# Replacements in a minibinder directed at a DRTGG domain-containing protein

The starting design was a helical minibinder of 72 residues, modelled with its first two helices and the following loop against a DRTGG domain-containing protein from Spirochaetales. All structures and outcomes described here were computed, and none was measured in an experiment.

Target sequence: MITIADIITSLPAHLVSAGSHAKDIQITNIIAGDLMSDILVSVDTGCLLVTGLASEQAVRTADIVCAEAVLLVNDKLPSAGMKKLAEESGMTLLATPLPMFDACVALGNILSYS

Starting binder: SPQKRAYRERMQRIFKRIGELQPEKYASPELLRRLEEIMRRATESGAEMPEEELREMAEELQSLLEEIERAQ

Predicted structure:
């Protein structure tokens, strides 16, 4: 399992919004994709959602299924509305410059050696 | 809200179980329409729903799971 700090250090990534318990988050698996109906039925406990969907819908989906955090790929800039929703719901939001494939490979390596 | 979190955690488990049952292969068109509508509401509204609405959705989702299981 890995922490938000591990992700920030290793990917690279940066914290866009710290959720209510960001420093206590333990990530054990990832789910990656841009179609939120597929994400809904795929999330397990301890999951990081990795997506290129820089919209409030990604935060809403993550929140309803209790994903631990959301990671935006491709250096996508979340709008003020997306950041506000993440703050209001207590959802931790991260961003990485890596494209989807590279982000997933980097995360897989970090999870394997944790 | 602990009550809202409990409903979300229950819904996450039910959604995961429904996905495992491969409803596109085995559920009737009517069950699939009901599932699709619940998923649309969940992704568009999220946990911003009032607690009562979230409770109702969790109950509807549980009923849907039971119907999909019977169709197996």
């Amino acid at each position: 399992m890995i922490t938000i700090a591990d992700i920030i250090t290793s990917l690279p990534a940066h914290l866009v919004s710290a959720g209510s318990h960001a420093k206590d988050i333990q990530i054990t698996n990832i789910i990656a994709g841009d179609l939120m109906s597929d994400i809904l039925v795929s999330v397990d406990t301890g999951c990081l959602l990795v997506t290129g969907l820089a919209s409030e819908q990604a935060v809403r989906t993550a929140d309803i299924v209790c994903a631990e955090a959301v990671l935006l790929v491709n250096d996508k800039l979340p709008s003020a509305g997306m950041k506000k929703l993440a703050e209001e719901s207590g959802m931790t939001l991260l961003a990485t410059p890596l494209p989807m494939f590279d982000a997933c490979v980097a995360l897989g390596n970090i999870l394997s050696y944790s | 809200s602990p009550q809202k979190r409990a409903y979300r955690e229950r819904m996450q488990r039910i959604f995961k179980r429904i996905g495992e049952l491969q409803p596109e292969k085995y559920a009737s068109p009517e069950l699939l329409r009901r599932l699709e509508e619940i998923m649309r509401r969940a992704t568009e509204s999220g946990a911003e729903m009032p607690e009562e609405e979230l409770r109702e959705m969790a109950e509807e989702l549980q009923s849907l799971l039971e119907e999909i299981e019977r169709a197996q």

On binder helix 1, M11 and F15 covered a hydrophobic patch formed by target L40, V41 and I64, flanked by salt bridges from binder R8 to target D63 and from binder K16 to target D44. On helix 2, binder M39, A42 and T43 converged on target L40. In the loop beyond, binder E48 paired with target R60.

Each step was compared with the parent, meaning the best design up to that point. Replacements always refer to binder residues.

## 1. E44A/A47S

Binder E44, in helix 2, hydrogen-bonded to target R60 through its backbone, while loop residue A47 only grazed target D63 and I64. The variant was predicted to bind better and became the parent.

Binder A44 kept the backbone bond and S47 gained a hydrogen bond to target D63, although binder A42 lost contact with target L40. A small hydroxyl group suits a neighbouring carboxylate and may explain the gain, but the two replacements were not tested separately.

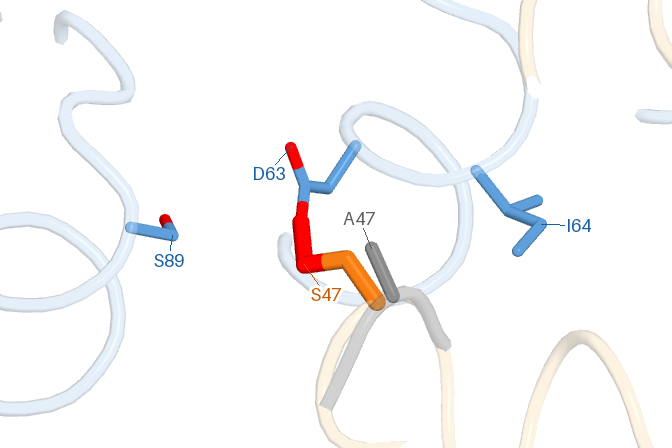
A47S near target D63, I64 and S89, with the old side chain in gray, the new one in orange and target residues in blue. Here and below, any dashes link polar atoms that lie close in one sampled model; the discussion ignores those that don't recur across predictions.

## 2. G46W

Binder G46 lay in the loop, in marginal contact with target R60 and I64. Its replacement with tryptophan was predicted to be neutral, and the parent was retained. The binder adopted a different pose in which the indole found no stable partner, so the added bulk apparently supplied no useful packing.

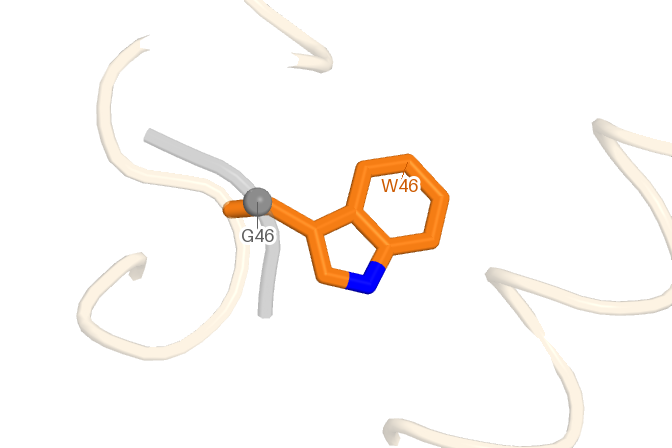
G46W, with the parent laid onto the new pose and no target residue near enough to draw.

## 3. K16W/T43Y/G46Q

Binder K16 rested against target S42, and G46 skirted target R60 and I64. Binder T43 sat among target M36, L40, Q57 and T61, with a hydrogen bond to that glutamine. Together, the replacements were expected to reduce affinity sharply, and they were discarded.

The variant could not be placed reliably on the target. Tyrosine may have been too large for the enclosed site at binder position 43, although the other replacements could have contributed.

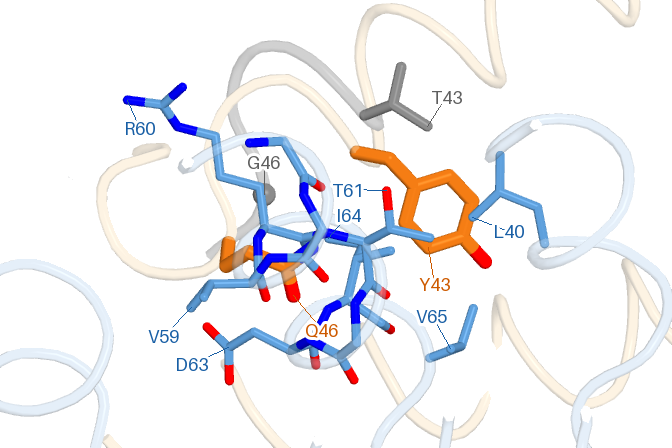
T43Y and G46Q laid onto the parent's pose, beside target L40 and the stretch from Q57 to V65.

## 4. R8Y

Binder R8, in helix 1, engaged target D63 through both a salt bridge and a hydrogen bond to its backbone, and also lay against target I64. By the model, the tyrosine variant was less likely to bind, so arginine stayed.

The pose changed, leaving binder Y8 without a lasting contact. A neutral aromatic ring cannot reproduce the charge pairing of arginine, which probably helped to set the original orientation.

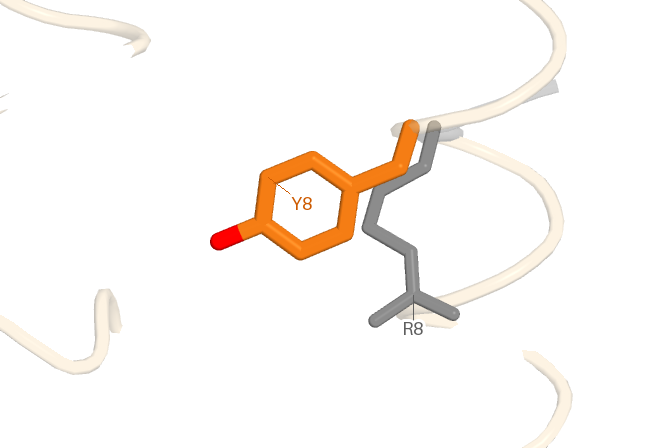
R8Y, with the parent superimposed on the new pose and no target residue within drawing range.

## 5. S47V

The hydrogen bond from binder S47 linked the loop to target D63. Valine at this position was predicted to diminish binding and was not kept.

Binder V47 bonded to target D63 through its backbone and packed against target D63, L85 and S89. The extra packing did not translate into a gain, suggesting that a small polar side chain suits the edge of this carboxylate better than a branched hydrocarbon.

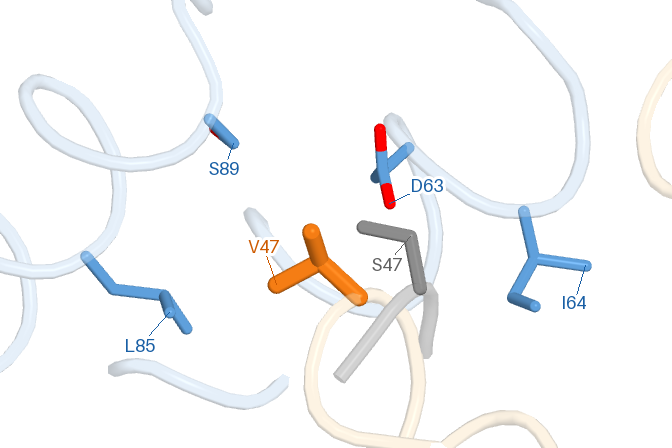
S47V among target D63, I64, L85 and S89.

## 6. R8E/E9M/K16R

All three positions lay on binder helix 1, where R8 paired with target D63, E9 brushed target C66 and K16 met target S42. Predicted binding was essentially unchanged, and the parent stood.

In the altered pose, binder E8 and M9 made no persistent contacts, while R16 packed against target V41 and hydrogen-bonded to its backbone. This arrangement may have offset the lost salt bridge, which would mean that binder R8 mattered for the parent's pose but not for every possible one.

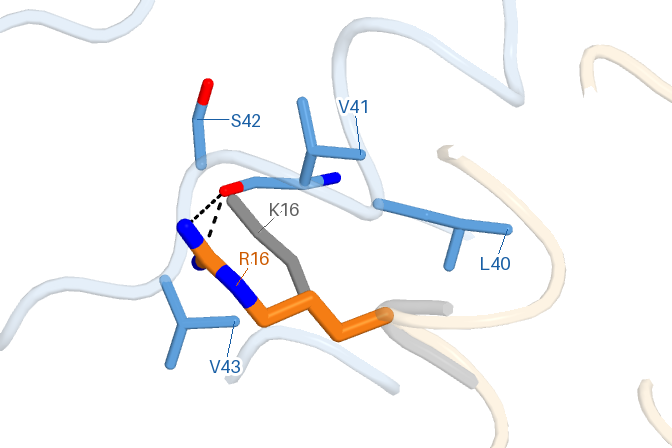
K16R with target L40, V41, S42 and V43, the parent being laid onto the new pose.

## 7. K16R/E48K

Binder K16 contacted target S42, while loop residue E48 formed a salt bridge with target R60 and leaned on target L85. The pair of replacements was predicted to be deleterious and was dropped.

Binder R16 formed a salt bridge with target D44, but K48 retained only a glancing contact with target L85. The charge reversal was the likelier cause, since it removed the acidic partner of target R60, although it was not tested alone.

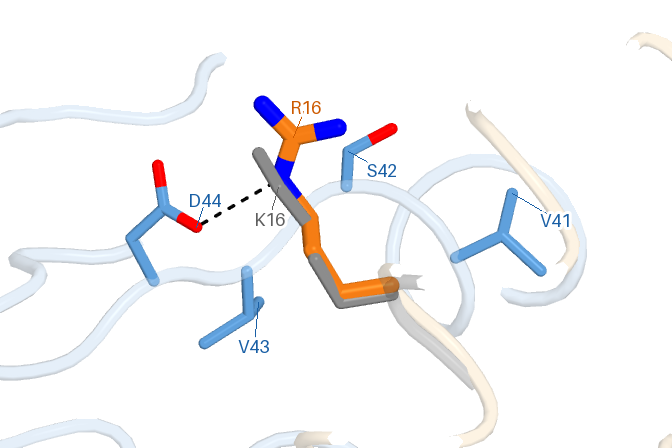
K16R beside target V41, S42, V43 and D44.

## 8. T43L

From helix 2, binder T43 touched target M36, L40 and T61 and hydrogen-bonded to target Q57. The leucine variant was predicted to bind worse, leaving the parent in place.

Binder L43 packed against target M36, S37, L40 and T61 but no longer reached Q57. Backbone hydrogen bonds appeared from binder L43 to target R60 and from binder S47 to target D63, while the salt bridge between binder E48 and target R60 was lost. The shape of leucine may have displaced the adjoining loop.

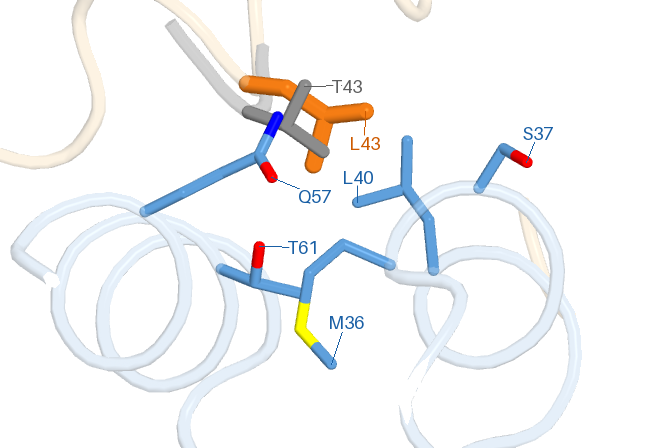
T43L among target M36, S37, L40, Q57 and T61.

## 9. Q12Y/A42D/A44E

Binder Q12, in helix 1, hydrogen-bonded to the backbone of target V43 and touched target V65. In helix 2, binder A42 lay on target I64, and the backbone of A44 bonded to target R60. A large loss of affinity was predicted, and the variant was set aside.

No dependable pose emerged. Placing aspartate against hydrophobic target I64 was plausibly costly, but its effect could not be separated from those of the other replacements.

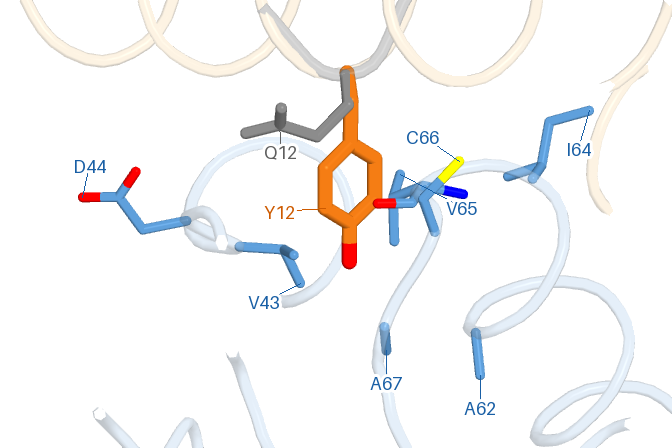
Q12Y laid onto the parent's pose, near target residues including V43, D44, V65 and C66.

## 10. R5N/R8K/F15Y

Along binder helix 1, R5 touched target C66, R8 paired with target D63, and F15 covered target L40 and V41. The model made this variant far less likely to bind, and it was not carried forward.

Its position on the target was uncertain, so contacts could not explain the result. Lysine offers less reach than arginine, and tyrosine brings a hydroxyl to a nonpolar patch; either change might have mattered.

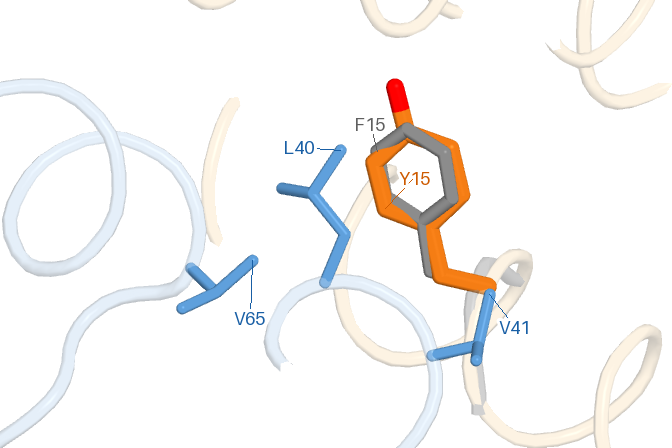
F15Y superimposed on the parent's pose, with target L40, V41 and V65.

## 11. R8L/F15V/E48D

Binder R8 and E48 formed salt bridges with target D63 and R60, respectively, and F15 lay across target L40 and V41. The combination was predicted to be strongly deleterious and was rejected.

The model did not settle on a binding mode. Removing a charge, shrinking a hydrophobic side chain and shortening an acidic one may have weakened several attachment points at once.

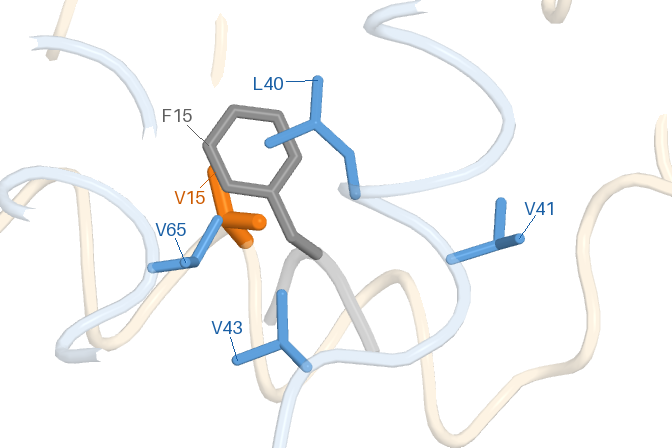
F15V beside target L40, V41, V43 and V65.

## 12. T43I

Binder T43 still occupied the site lined by target M36, L40, Q57 and T61. Isoleucine was expected to enhance affinity, and this variant became the parent.

Binder I43 packed against target M36, S37, L40 and Q57, without the hydrogen bond that threonine had made. Like threonine, and unlike leucine, isoleucine branches at the β-carbon. The site therefore appeared to reward greater hydrophobicity when that shape was preserved.

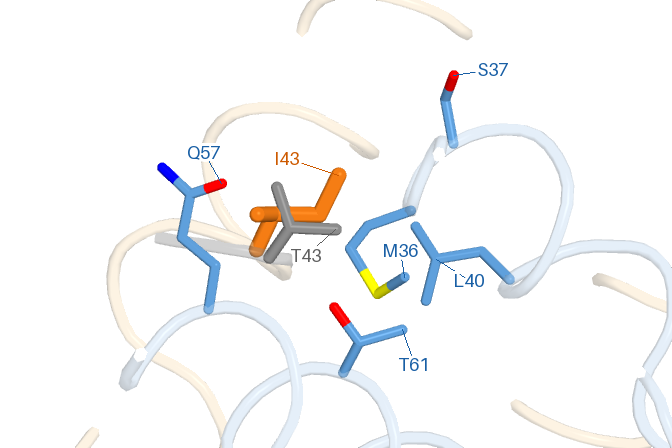
T43I surrounded by target M36, S37, L40, Q57 and T61.

## 13. A44E/S45H

At the end of helix 2, binder A44 made a backbone hydrogen bond to target R60, which binder S45 only just reached. The replacements had no appreciable effect on predicted binding and were not adopted.

Binder E44 kept the same bond and H45 remained peripheral, consistent with side chains that contributed little to the interface.

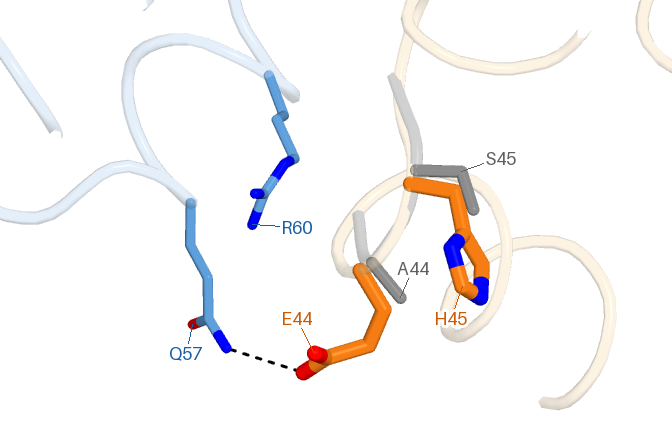
A44E and S45H next to target Q57 and R60.

## 14. Q12R/M39K/S45H

Binder Q12 bonded to the backbone of target V43 and touched target V65. On helix 2, binder M39 lay against target S37 and L40, and S45 grazed target R60. This set was predicted to boost binding, and all three replacements entered the parent.

Binder R12 extended along target V43, D44 and V65 and hydrogen-bonded to target T45. Binder K39 preserved the packing of methionine and added a hydrogen bond to the backbone of target S37. Contacts also formed between binder E9 and target C66, and between binder A42 and target L40. Long side chains that both pack and donate hydrogen bonds probably helped, although neither was tested alone. H45 remained at the margin.

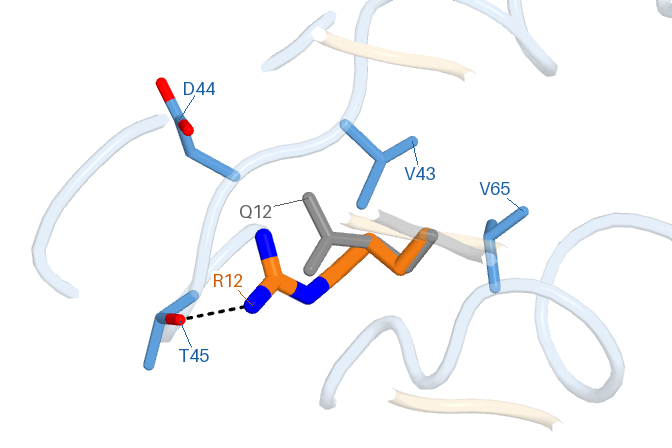
Q12R alongside target V43, D44, T45 and V65.

## 15. R12V/I43M/L54W

Binder R12 engaged the target loop from V43 to T45, and I43 sat against target M36, S37, L40 and Q57. Binder L54, in helix 3, scarcely reached target I64. The variant was predicted to bind much worse, so the parent was kept.

No trustworthy pose was available to explain the loss. Valine lacks the reach and polar tip of arginine, methionine lacks β-branching, and tryptophan could crowd the helices, but no single cause could be assigned.

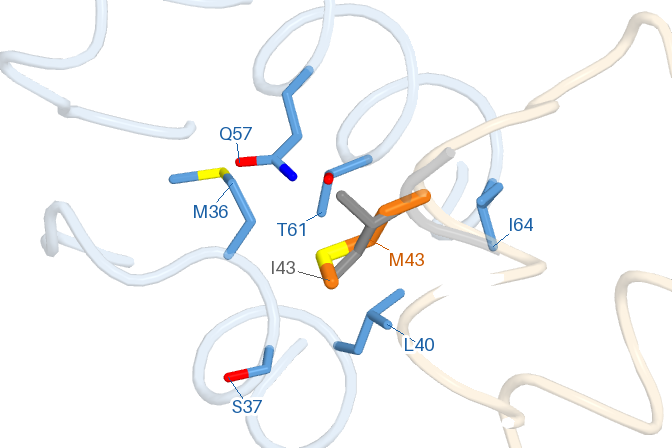
I43M with target M36, S37, L40, Q57, T61 and I64.

## 16. R12Q/Y26I/A44D

Binder R12 hydrogen-bonded to target T45, loop residue Y26 had no consistent target contact, and A44 now touched target R60 only lightly. The combination was predicted to be neutral, and the parent was unchanged.

Binder Q12 regained its bond to the backbone of target V43, while binder E9 and K16 lost their packing on target C66 and V43, respectively. Binder D44 hydrogen-bonded to target Q57 and, through its backbone, to target R60. Gains on helix 2 may have balanced losses on helix 1.

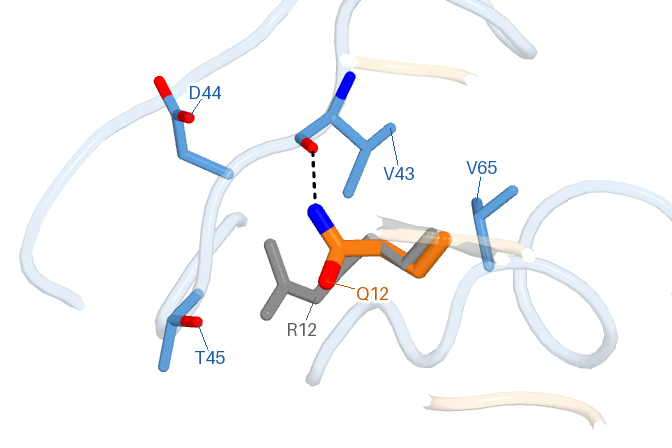
R12Q near target V43, D44, T45 and V65.

## The final design and the target's preferences

The best design came from step 14 and carried Q12R/M39K/T43I/E44A/S45H/A47S. It was predicted to bind far better than the starting design, and its interface was modelled with confidence.

Final binder: SPQKRAYRERMRRIFKRIGELQPEKYASPELLRRLEEIKRRAIAHGSEMPEEELREMAEELQSLLEEIERAQ

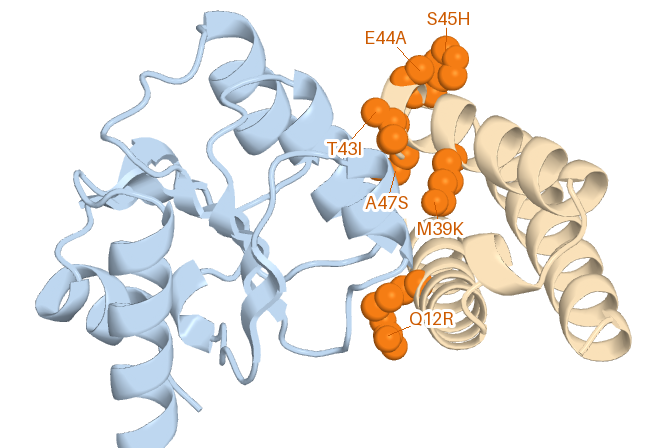
The final complex, with the target in pale blue, the binder in pale orange and side chains that differ from the start as orange spheres.

The predictions favored a hydrophobic centre, with binder M11, F15 and A42 covering target L40, V41 and I64, and a β-branched isoleucine at binder position 43 against target M36 and L40. Around it, they favored matched polar partners: binder R8 and a small hydroxyl at position 47 for target D63, binder E48 for target R60, and binder K16 for target D44. Long basic side chains at binder positions 12 and 39, reaching target T45 and S37, were favored as part of a combination. Binder positions 44 and 45 were comparatively tolerant.

Single replacements argued against tyrosine at binder position 8, leucine at 43 and valine at 47. With less certainty, the combinations argued against reversing the charge at binder position 48, placing an acid at 42, replacing F15, or putting tyrosine or methionine at 43.